The target is a YdcH family protein from Thioclava, or possibly one domain of it.

Target sequence: MTEHLHTLSVEFPAYRVQLRELKAADPHAARLMEEYEAINEQVQRAMEGVQPIEALAEVDLRKKRAMLKDQIARALAQEVTAA

The site has two parts: a mostly helical stretch from Ala14 to Asp26, and the end of the chain, where a helix finishing at Glu79 runs into a short strand, Val80 to Ala82, and then Ala83. The binder is an antibody Fv, initially without a confidently predicted pose.

Starting design: VH: QVQLPESGPRLVKPSETLSLTCSVSGESVSSSKYDWTWIRQHPGKGLEWIGNIKHDGSTNYSPSLKTRLTISIDTSKNQFYLRLNSATAADTAVYYCAREQLYKRKSGTLLAVTDVWGQGTTVTVSS VL: DIVMTQSPLSLPVTPGEPASISCRSSQSIDESNLNRHVDWYLQKPGQSPQLLIYLAPRRASGVPDRFSGSGSGTYFTLKISRVEAEDVGVYYCMQSDGTLYTFGQGTKVEIK

Co-folded model of the target and the binder:
């Protein structure tokens, strides 16, 4: 149940406002978030059996999802600075 | 190190004006990095925000107090002030002054966080 | 105006066990106003309040990592993974939109 909910709001529950603001203000972060959501949808479809893929390909998608999550976390850490 | 001692009369008679001073050291009240705020705590109760003043002199006041409330700043003395007119027993509280550190999102949105508090001063409104 | 409602109001704890405090806002914090945020404060007995969590979930300087904040929309949580005796006091959530600041009622944490 929780596995198919790897959305950014689930993965960064305390950063919902910051994610929205960052996406609107930072085109690079927006591309990362869009790519993350696209890859997460592919992984969820594979896990549910809707669109089966080869096991090594699923591993590669999960690795890329984790890499994108790390990049988004780094962007979130820099989203707010002391004035 | 920033310090924010509160001072003023500890006893105020009903209908008179409650007046407090926050003397800021370690920072300038005119710095664009900070806003300055008053918060109070009634006996045995929780925290209540009163209002703030920005370095440019603009203010925001709690709706419940705004008709009686004036917050002002004196950059030459590095102080800011609370005046609450027509005091009643309901104004008896510990009064805190505090600093708000400003933050900026990448979008340009400004956010204020109350990060440094004074020690508090008790004001009693009693006949 | 936004009302912040804390639960529980009294929280007796055993040292070493987890604790959780919630704060519910009467309006969504993250739907219509990007300058809205939630902060958490601890007032230890006889002391002024101190900042614990700012622009949730960020921890203030010197705050141990056993404290964490989370939440969005109308529901926010402060968790203590392992309560220590020094954690007693009253915890407050606070919402700000830059012009109006609202505290929750406070949650008194004490050793049972």
């Amino acid at each position: 149940m929780t596995e198919h909910l790897h959305t950014l709001s689930v993965e960064f529950p305390a950063y919902r406002v910051q994610l929205r603001e960052l996406k609107a203000a930072d085109p690079h972060a927006a591309r990362l978030m869009e790519e993350y959501e696209a890859i997460n949808e592919q992984v969820q479809r594979a896990m549910e059996g809707v669109q089966p893929i080869e096991a090594l390909a699923e591993v590669d998608l999960r690795k890329k999802r984790a890499m994108l999550k790390d990049q988004i976390a780094r962007a979130l850490a820099q989203e707010v600075t002391a004035a | 190190q920033v310090q924010l001692p509160e001072s003023g009369p500890r006893l105020v008679k009903p209908s008179e004006t409650l007046s407090l001073t926050c003397s800021v050291s370690g920072e300038s009240v005119s710095s664009s990095k900070y806003d300055w705020t008053w918060i109070r705590q009634h006996p045995g109760k929780g925290l209540e925000w009163i209002g703030n003043i920005k370095h440019d002199g603009s203010t925001n006041y709690s709706p419940s107090l705004k008709t009686r409330l004036t917050i002002s700043i004196d950059t030459s003395k590095n102080q800011f002030y609370l005046r609450l007119n027509s005091a009643t027993a309901a104004d008896t509280a510990v009064y805190y002054c505090a600093r708000e550190q400003l933050y900026k999102r990448k979008s340009g949105t400004l956010l204020a966080v109350t990060d440094v508090w004074g020690q508090g001063t008790t004001v009693t409104v009693s006949s | 105006d936004i009302v912040m409602t804390q639960s529980p109001l009294s929280l007796p704890v055993t040292p070493g066990e987890p604790a959780s405090i919630s704060c519910r806002s009467s309006q969504s914090i993250d739907e219509s106003n990007l300058n809205r945020h939630v902060d958490w404060y601890l007032q230890k007995p006889g002391q002024s309040p101190q900042l614990l969590i700012y622009l949730a979930p960020r921890r203030a300087s010197g705050v141990p990592d056993r404290f964490s904040g989370s939440g969005s929309g109308t529901y926010f949580t402060l968790k203590i993974s392992r309560v220590e005796a020094e954690d007693v006091g009253v915890y407050y959530c606070m919402q700000s939109d830059g012009t109006l600041y609202t505290f929750g009622q406070g949650t008194k944490v004490e050793i049972k």

Every structure and binding outcome here comes from computation, and none from measurement. Binder residues are marked VH or VL and numbered sequentially along each chain; unmarked residues are the target's. Each round mutates the template, the best design so far.

Problem: Summarise the predicted effect on binding of VH lysine 33 to glycine with VL arginine 58 to tyrosine.

Solution: Enhanced binding is predicted, and this becomes the template. A defined pose appears, with VH Gly33 in CDR-H1 grazing Ala83. In CDR-L2, VL Tyr58 rests on Val80 and hydrogen bonds to the Leu76 backbone. Removing a long lysine may make room, and a ring suits valine's nonpolar surface, but neither mutation can take sole credit.

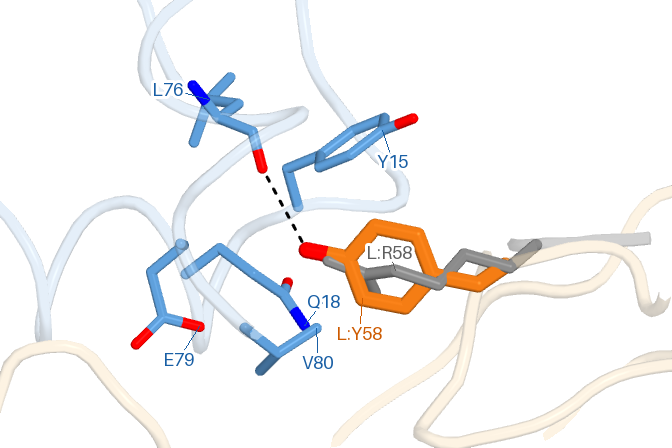
VL arginine 58 to tyrosine beside Tyr15, Gln18, Leu76, Glu79 and Val80, with the old side chain gray, the new one orange and target residues blue. Only one of the repeated predictions is pictured each time, with dashes for its possible hydrogen bonds; only those that persist from model to model count as bonds in the text.

Problem: Say whether VH lysine 106 to leucine with VH serine 107 to asparagine helps or hurts.

Solution: It hurts predicted binding badly, and no reliable pose remains. In the template's CDR-H3, VH Lys106 lies against Glu79 and pairs backbones with it, while VH Ser107 hydrogen bonds to Glu21. Losing a positive charge near these glutamates may matter, as may the larger asparagine.

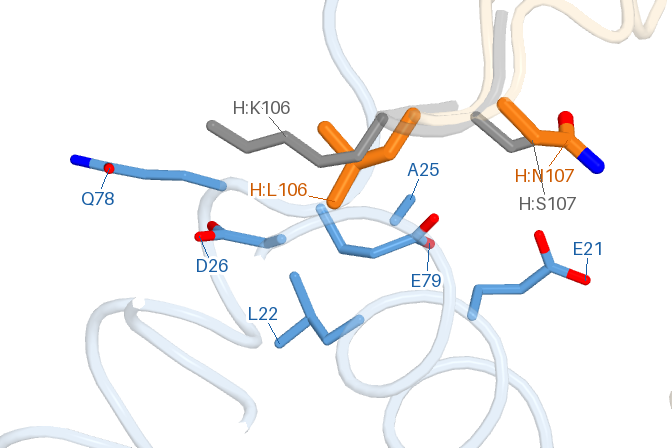
VH lysine 106 to leucine and serine 107 to asparagine, overlaid on the template's pose near Glu21, Leu22 and Glu79.

Problem: Does VH glutamine 101 to methionine give better affinity than the template?

Solution: No, far poorer predicted affinity. VH Gln101 in CDR-H3 only brushes Ala82 and Ala83, yet with methionine the pose becomes uncertain. Such light contacts do not explain the loss.

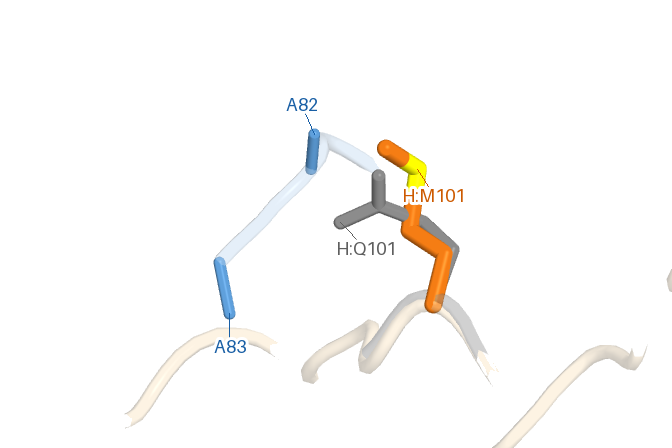
VH glutamine 101 to methionine, overlaid on the template's pose beside Ala82 and Ala83.

Problem: What is the consequence of VL leucine 55 to aspartate?

Solution: Reduced binding is predicted, with no dependable pose. VL Leu55 in CDR-L2 sits against Val80 and bonds through its backbone to Gln18. A short, charged aspartate is probably a poor cover for valine, especially with acidic Glu79 nearby.

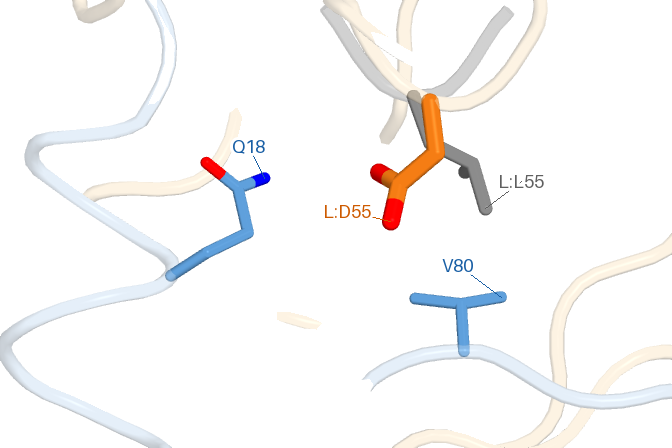
VL leucine 55 to aspartate beside Gln18 and Val80.

Problem: Does VL leucine 55 to tyrosine help or hurt?

Solution: It helps predicted binding and joins the template. VL Tyr55 keeps both of leucine's contacts, also lies against Gln18 and Glu79, and hydrogen bonds to Glu79. A broad ring with a polar tip seems suited to this mixed surface. Meanwhile, VH Arg105 trades packing on Glu79 for a salt bridge with Glu21, and VH Lys106 reaches Leu22.

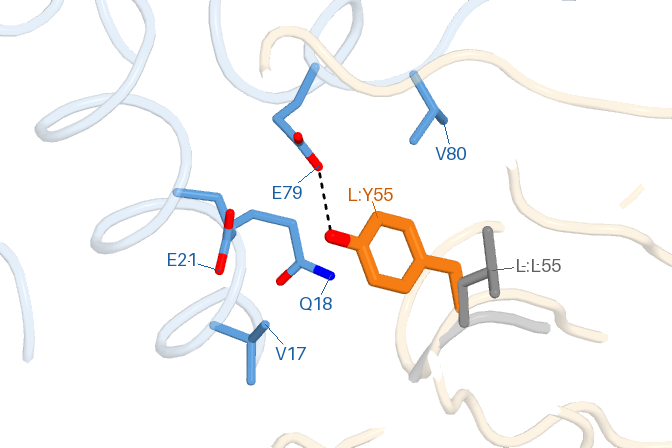
VL leucine 55 to tyrosine among Val17, Gln18, Glu21, Glu79 and Val80.

Problem: Does VH lysine 104 to glutamate improve affinity?

Solution: No, predicted affinity is much poorer and the pose is unresolved. VH Lys104 in CDR-H3 pairs backbones with Thr81. Glutamate could make that bond too, so the likelier trouble is negative charge in a loop approaching Glu21 and Glu79.

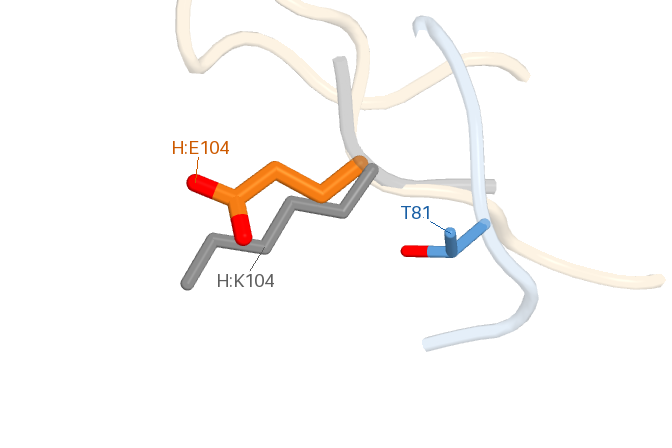
VH lysine 104 to glutamate, overlaid on the template's pose beside Thr81.

Problem: Summarise the effect of VL tyrosine 55 to leucine with VL proline 57 to phenylalanine.

Solution: Greatly reduced binding is predicted, without a settled pose. The template has VL Tyr55 bonded to Glu79 and VL Pro57, also in CDR-L2, against Ala14, Tyr15 and Gln18. An earlier template held its pose with VL Leu55, which suggests that phenylalanine crowds the site or that the loop needs proline's rigidity.

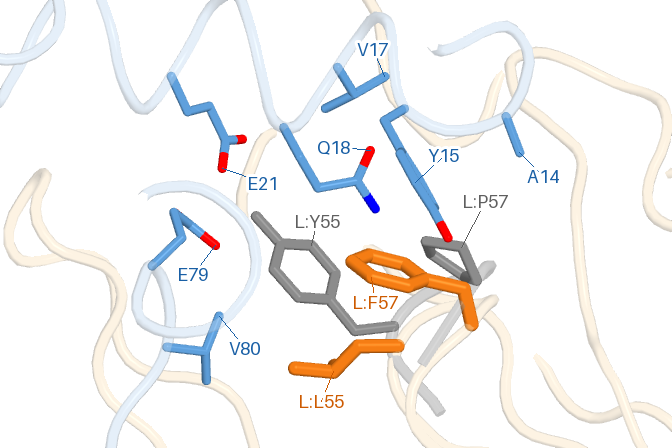
VL tyrosine 55 to leucine and proline 57 to phenylalanine near Ala14, Tyr15, Gln18, Glu79 and Val80.

Problem: Say whether VH tyrosine 103 to aspartate helps or hurts.

Solution: It hurts severely in the prediction, leaving no convincing pose. VH Tyr103 in CDR-H3 lies along Val80, Thr81 and Ala82. Aspartate probably cannot replace the ring's coverage of that uncharged strand, and its charge would be costly to bury.

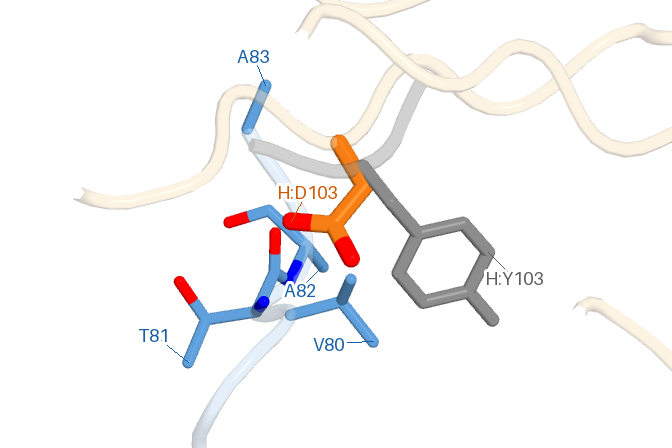
VH tyrosine 103 to aspartate, overlaid on the template's pose along Val80 to Ala83.

Problem: Does VH serine 107 to glycine give better affinity than the template?

Solution: No, poorer predicted affinity. VH Ser107 now just skims Glu21 and Ala25, and glycine keeps only the touch on Ala25. So little contact changes that extra flexibility in CDR-H3 may be part of the cost.

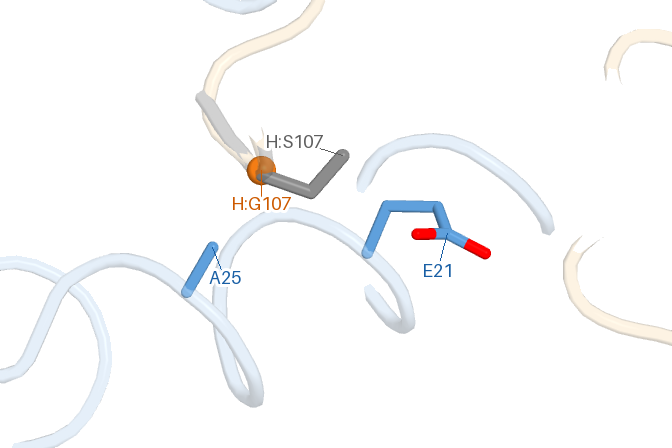
VH serine 107 to glycine beside Glu21 and Ala25.

Problem: What does VL alanine 56 to valine do to binding?

Solution: Enhanced binding is predicted, and the mutation is carried forward. VL Ala56 in CDR-L2 has no lasting target contact, whereas VL Val56 bonds through its backbone to Gln18. VH Arg105 regains its packing on Glu79, and VL Pro57 loses contact with Gln18. Since the new bond uses the backbone, the branched side chain may work by adjusting the loop's shape.

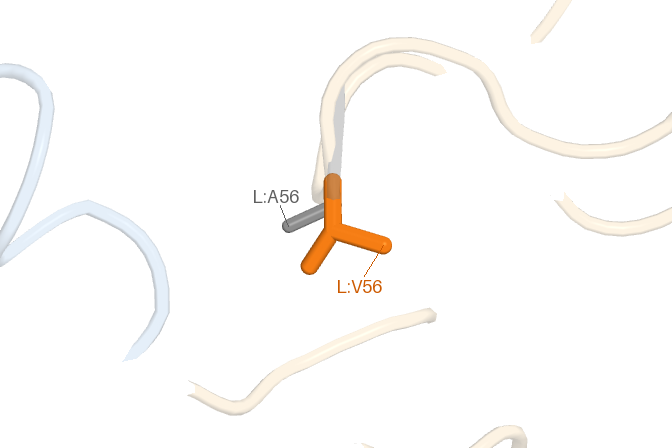
VL alanine 56 to valine, with no target residue near enough to be drawn.

Problem: Does VH tyrosine 103 to tryptophan with VL proline 57 to arginine help or hurt?

Solution: It hurts predicted binding greatly, and no pose can be trusted. VH Tyr103 covers Val80 to Ala82 in the template, and VL Pro57 fits against Ala14 and Tyr15. Both replacements are larger and could crowd these contacts, but their effects cannot be separated.

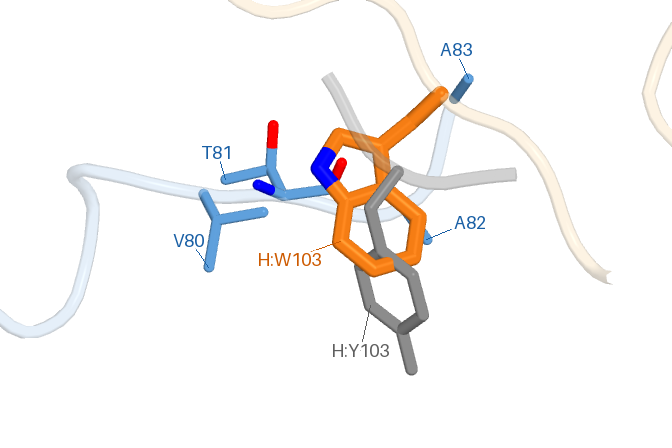
VH tyrosine 103 to tryptophan, overlaid on the template's pose along Val80 to Ala83.

Problem: With VL Val56 in place, does VH lysine 104 to glutamate improve affinity?

Solution: No, predicted affinity is again far poorer. The template's backbone pairing between VH Lys104 and Thr81 gives way to an uncertain pose. The improved CDR-L2 apparently cannot offset this charge reversal.

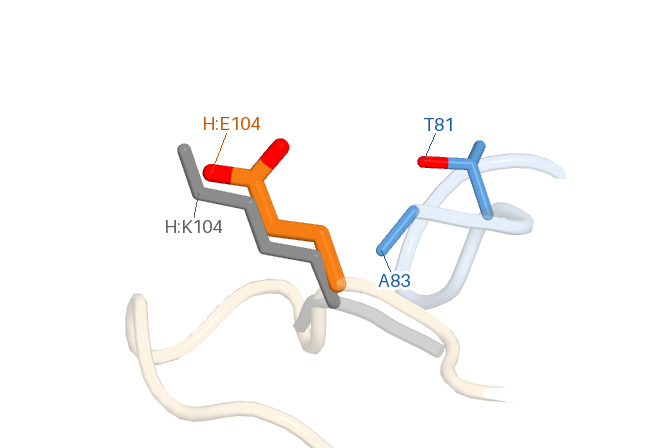
VH lysine 104 to glutamate, overlaid on the template's pose near Thr81 and Ala83.

Problem: Summarise the effect of VH aspartate 35 to tyrosine with VH lysine 104 to glutamate.

Solution: Much weaker binding is predicted, with no clear pose. VH Asp35 in CDR-H1 makes no regular target contact, while VH Lys104 pairs with Thr81. The glutamate is damaging alone, so this shows only that the tyrosine does not rescue it.

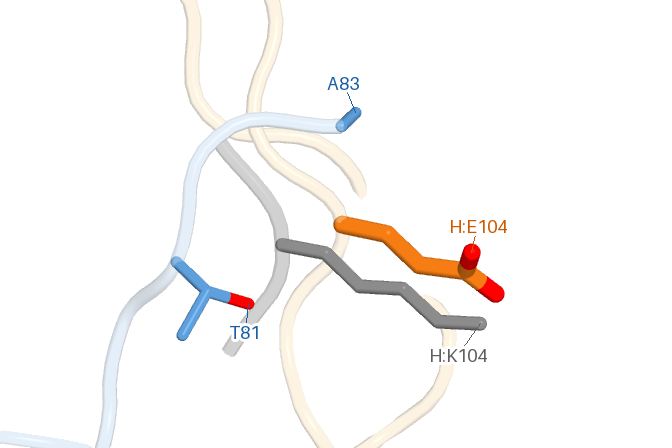
VH lysine 104 to glutamate, overlaid on the template's pose beside Thr81 and Ala83.

Problem: Say whether VH tyrosine 103 to leucine with VL tyrosine 55 to phenylalanine helps or hurts.

Solution: It hurts predicted binding sharply, although a pose survives. VH Leu103 still meets Val80 and Thr81 but misses Ala82. VL Phe55, lacking the hydroxyl, keeps Val80 but loses Gln18 and Glu79. The backbone bond from VL Asp30 to Arg20 also goes. VH Lys104 gains contact with Ala83 and VH Arg105 a salt bridge with Glu79, apparently too little to compensate. Either tyrosine could account for the drop.

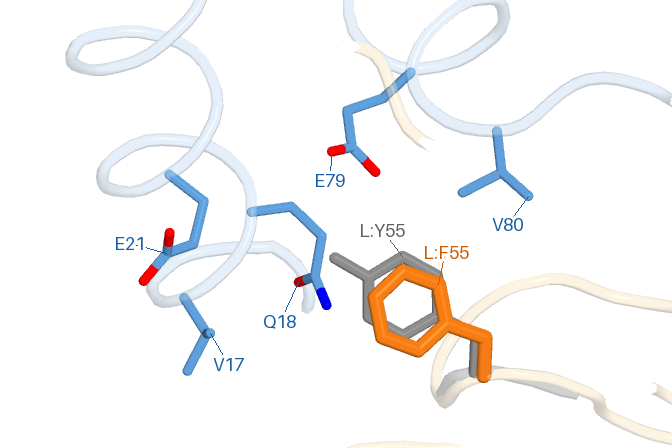
VL tyrosine 55 to phenylalanine near Gln18, Glu79 and Val80.

Problem: Does VH lysine 104 to phenylalanine give better affinity than the template?

Solution: No, poorer predicted affinity. VH Phe104 retains the Thr81 pairing and adds contact with Ala83; VH Lys106 gains a salt bridge with Asp26, and VL Tyr58 settles against Leu76. However, VH Arg105 leaves Glu79, VL Tyr55 loses its bond to Glu79, and VL Asp30 its bond to Arg20. A neutral residue costs less than glutamate does, consistent with a preference for positive charge here.

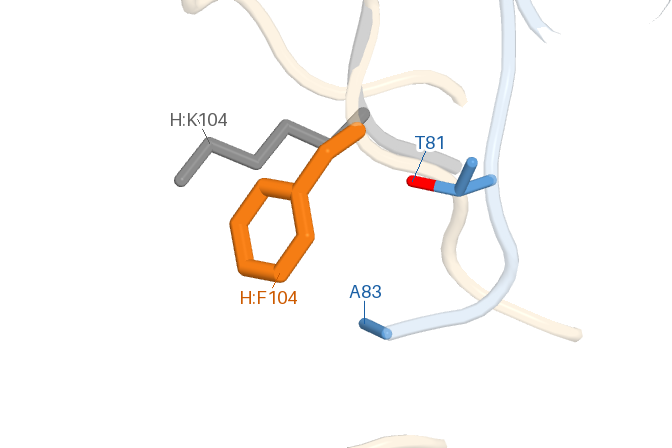
VH lysine 104 to phenylalanine beside Thr81 and Ala83.

Problem: What follows from VH glycine 33 to asparagine with VL tyrosine 58 to arginine?

Solution: Greatly reduced binding is predicted. VH Asn33 grazes Ala83 just as glycine does. VL Arg58 keeps the Leu76 and Val80 contacts and adds a salt bridge with Glu79, but loses tyrosine's packing on Tyr15 and Gln18. Elsewhere, VH Arg105 leaves Glu79, VH Lys106 leaves Leu22, and VL Asp30 loses its Arg20 bond. The ring's reach across both parts of the site may outweigh a salt bridge, though asparagine could share the blame.

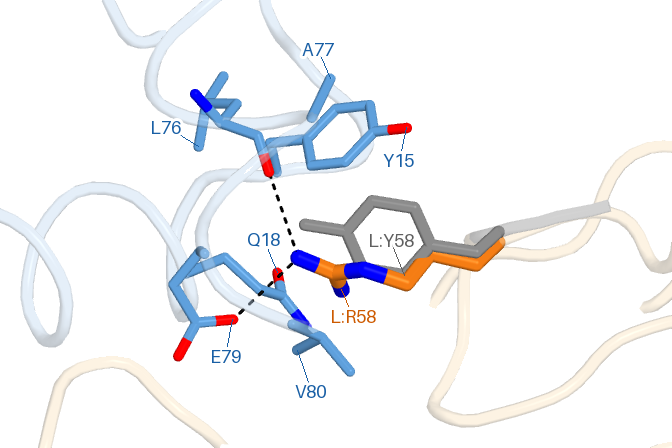
VL tyrosine 58 to arginine among Tyr15, Gln18, Leu76, Glu79 and Val80.

Problem: Does VH lysine 104 to glutamate with VL tyrosine 55 to leucine help or hurt?

Solution: It hurts predicted binding heavily. This time a pose holds, and VH Glu104 still pairs with Thr81, which fits a problem of charge rather than backbone bonding. VL Leu55 touches only Val80, giving up Gln18 and Glu79. VH Tyr103 also slips off Val80, and VH Lys106 off Leu22. Each substitution is the poorer choice when compared singly, so both probably contribute.

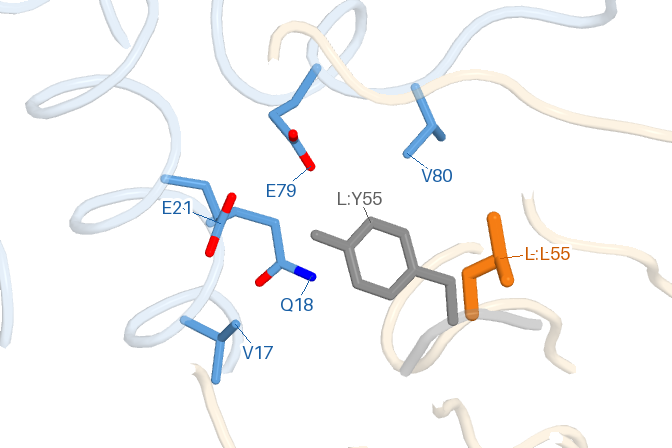
VL tyrosine 55 to leucine near Gln18, Glu79 and Val80.

Problem: Does VH serine 107 to asparagine with VL aspartate 30 to glutamine improve affinity?

Solution: No, far poorer predicted affinity, with no secure pose. In the template, VH Ser107 lightly touches Glu21 and Ala25, while VL Asp30 in CDR-L1 rests on Val17 and bonds through its backbone to Arg20. Glutamine removes a negative charge near that arginine, but both variants containing VH Asn107 lose the pose, so the cause remains open.

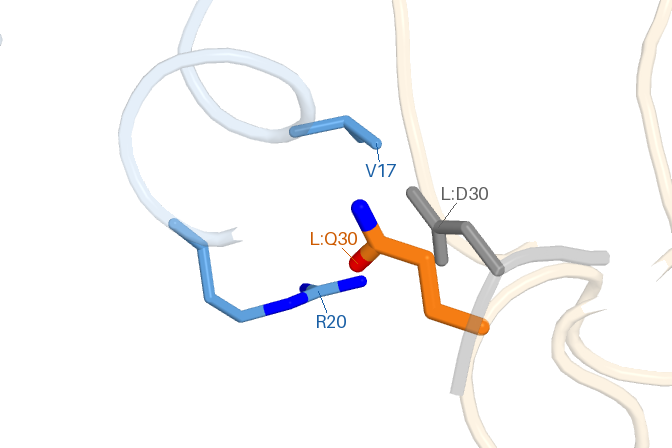
VL aspartate 30 to glutamine, overlaid on the template's pose beside Val17 and Arg20.

The best design overall carries VH Gly33 with VL Tyr55, VL Val56 and VL Tyr58. It has a confidently modelled interface and is predicted to bind far better than the starting design.

Final design: VH: QVQLPESGPRLVKPSETLSLTCSVSGESVSSSGYDWTWIRQHPGKGLEWIGNIKHDGSTNYSPSLKTRLTISIDTSKNQFYLRLNSATAADTAVYYCAREQLYKRKSGTLLAVTDVWGQGTTVTVSS VL: DIVMTQSPLSLPVTPGEPASISCRSSQSIDESNLNRHVDWYLQKPGQSPQLLIYYVPYRASGVPDRFSGSGSGTYFTLKISRVEAEDVGVYYCMQSDGTLYTFGQGTKVEIK

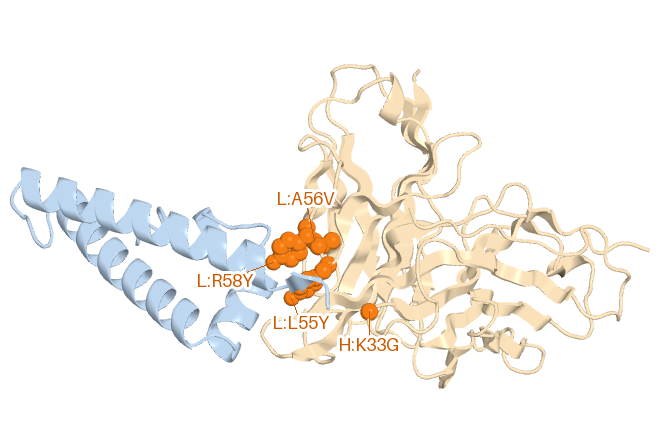
The whole final complex, with the target pale blue, the binder pale orange and side chains that differ from the start as orange spheres.

For this target, the predictions favor a CDR-H3 that runs along the end of the chain, with the backbones of VH Leu102, VH Lys104 and VH Lys106 paired to Ala83, Thr81 and Glu79. They favor tyrosine at VH 103 to cover Val80 to Ala82, and long, positive side chains at VH 104 to 106, in a loop that meets Glu21 and Glu79. Glutamine at VH 101 and serine at VH 107 are best kept, despite their slight contacts.

In CDR-L2, they favor tyrosines at VL 55 and VL 58, which span Gln18 and Val80 while hydrogen bonding to Glu79 and the Leu76 backbone, respectively. Between them, valine at VL 56 offers its backbone to Gln18, and compact proline at VL 57 fits Ala14 and Tyr15. VL Asp30, against Val17 and Arg20, and framework VL Ser70, against Ala14, complete the interface.

The predictions disfavor acidic residues at VH 103, VH 104 and VL 55 and, less certainly, bulk at VL 57. They also argue against trading the tyrosines' broad contacts for an extra salt bridge.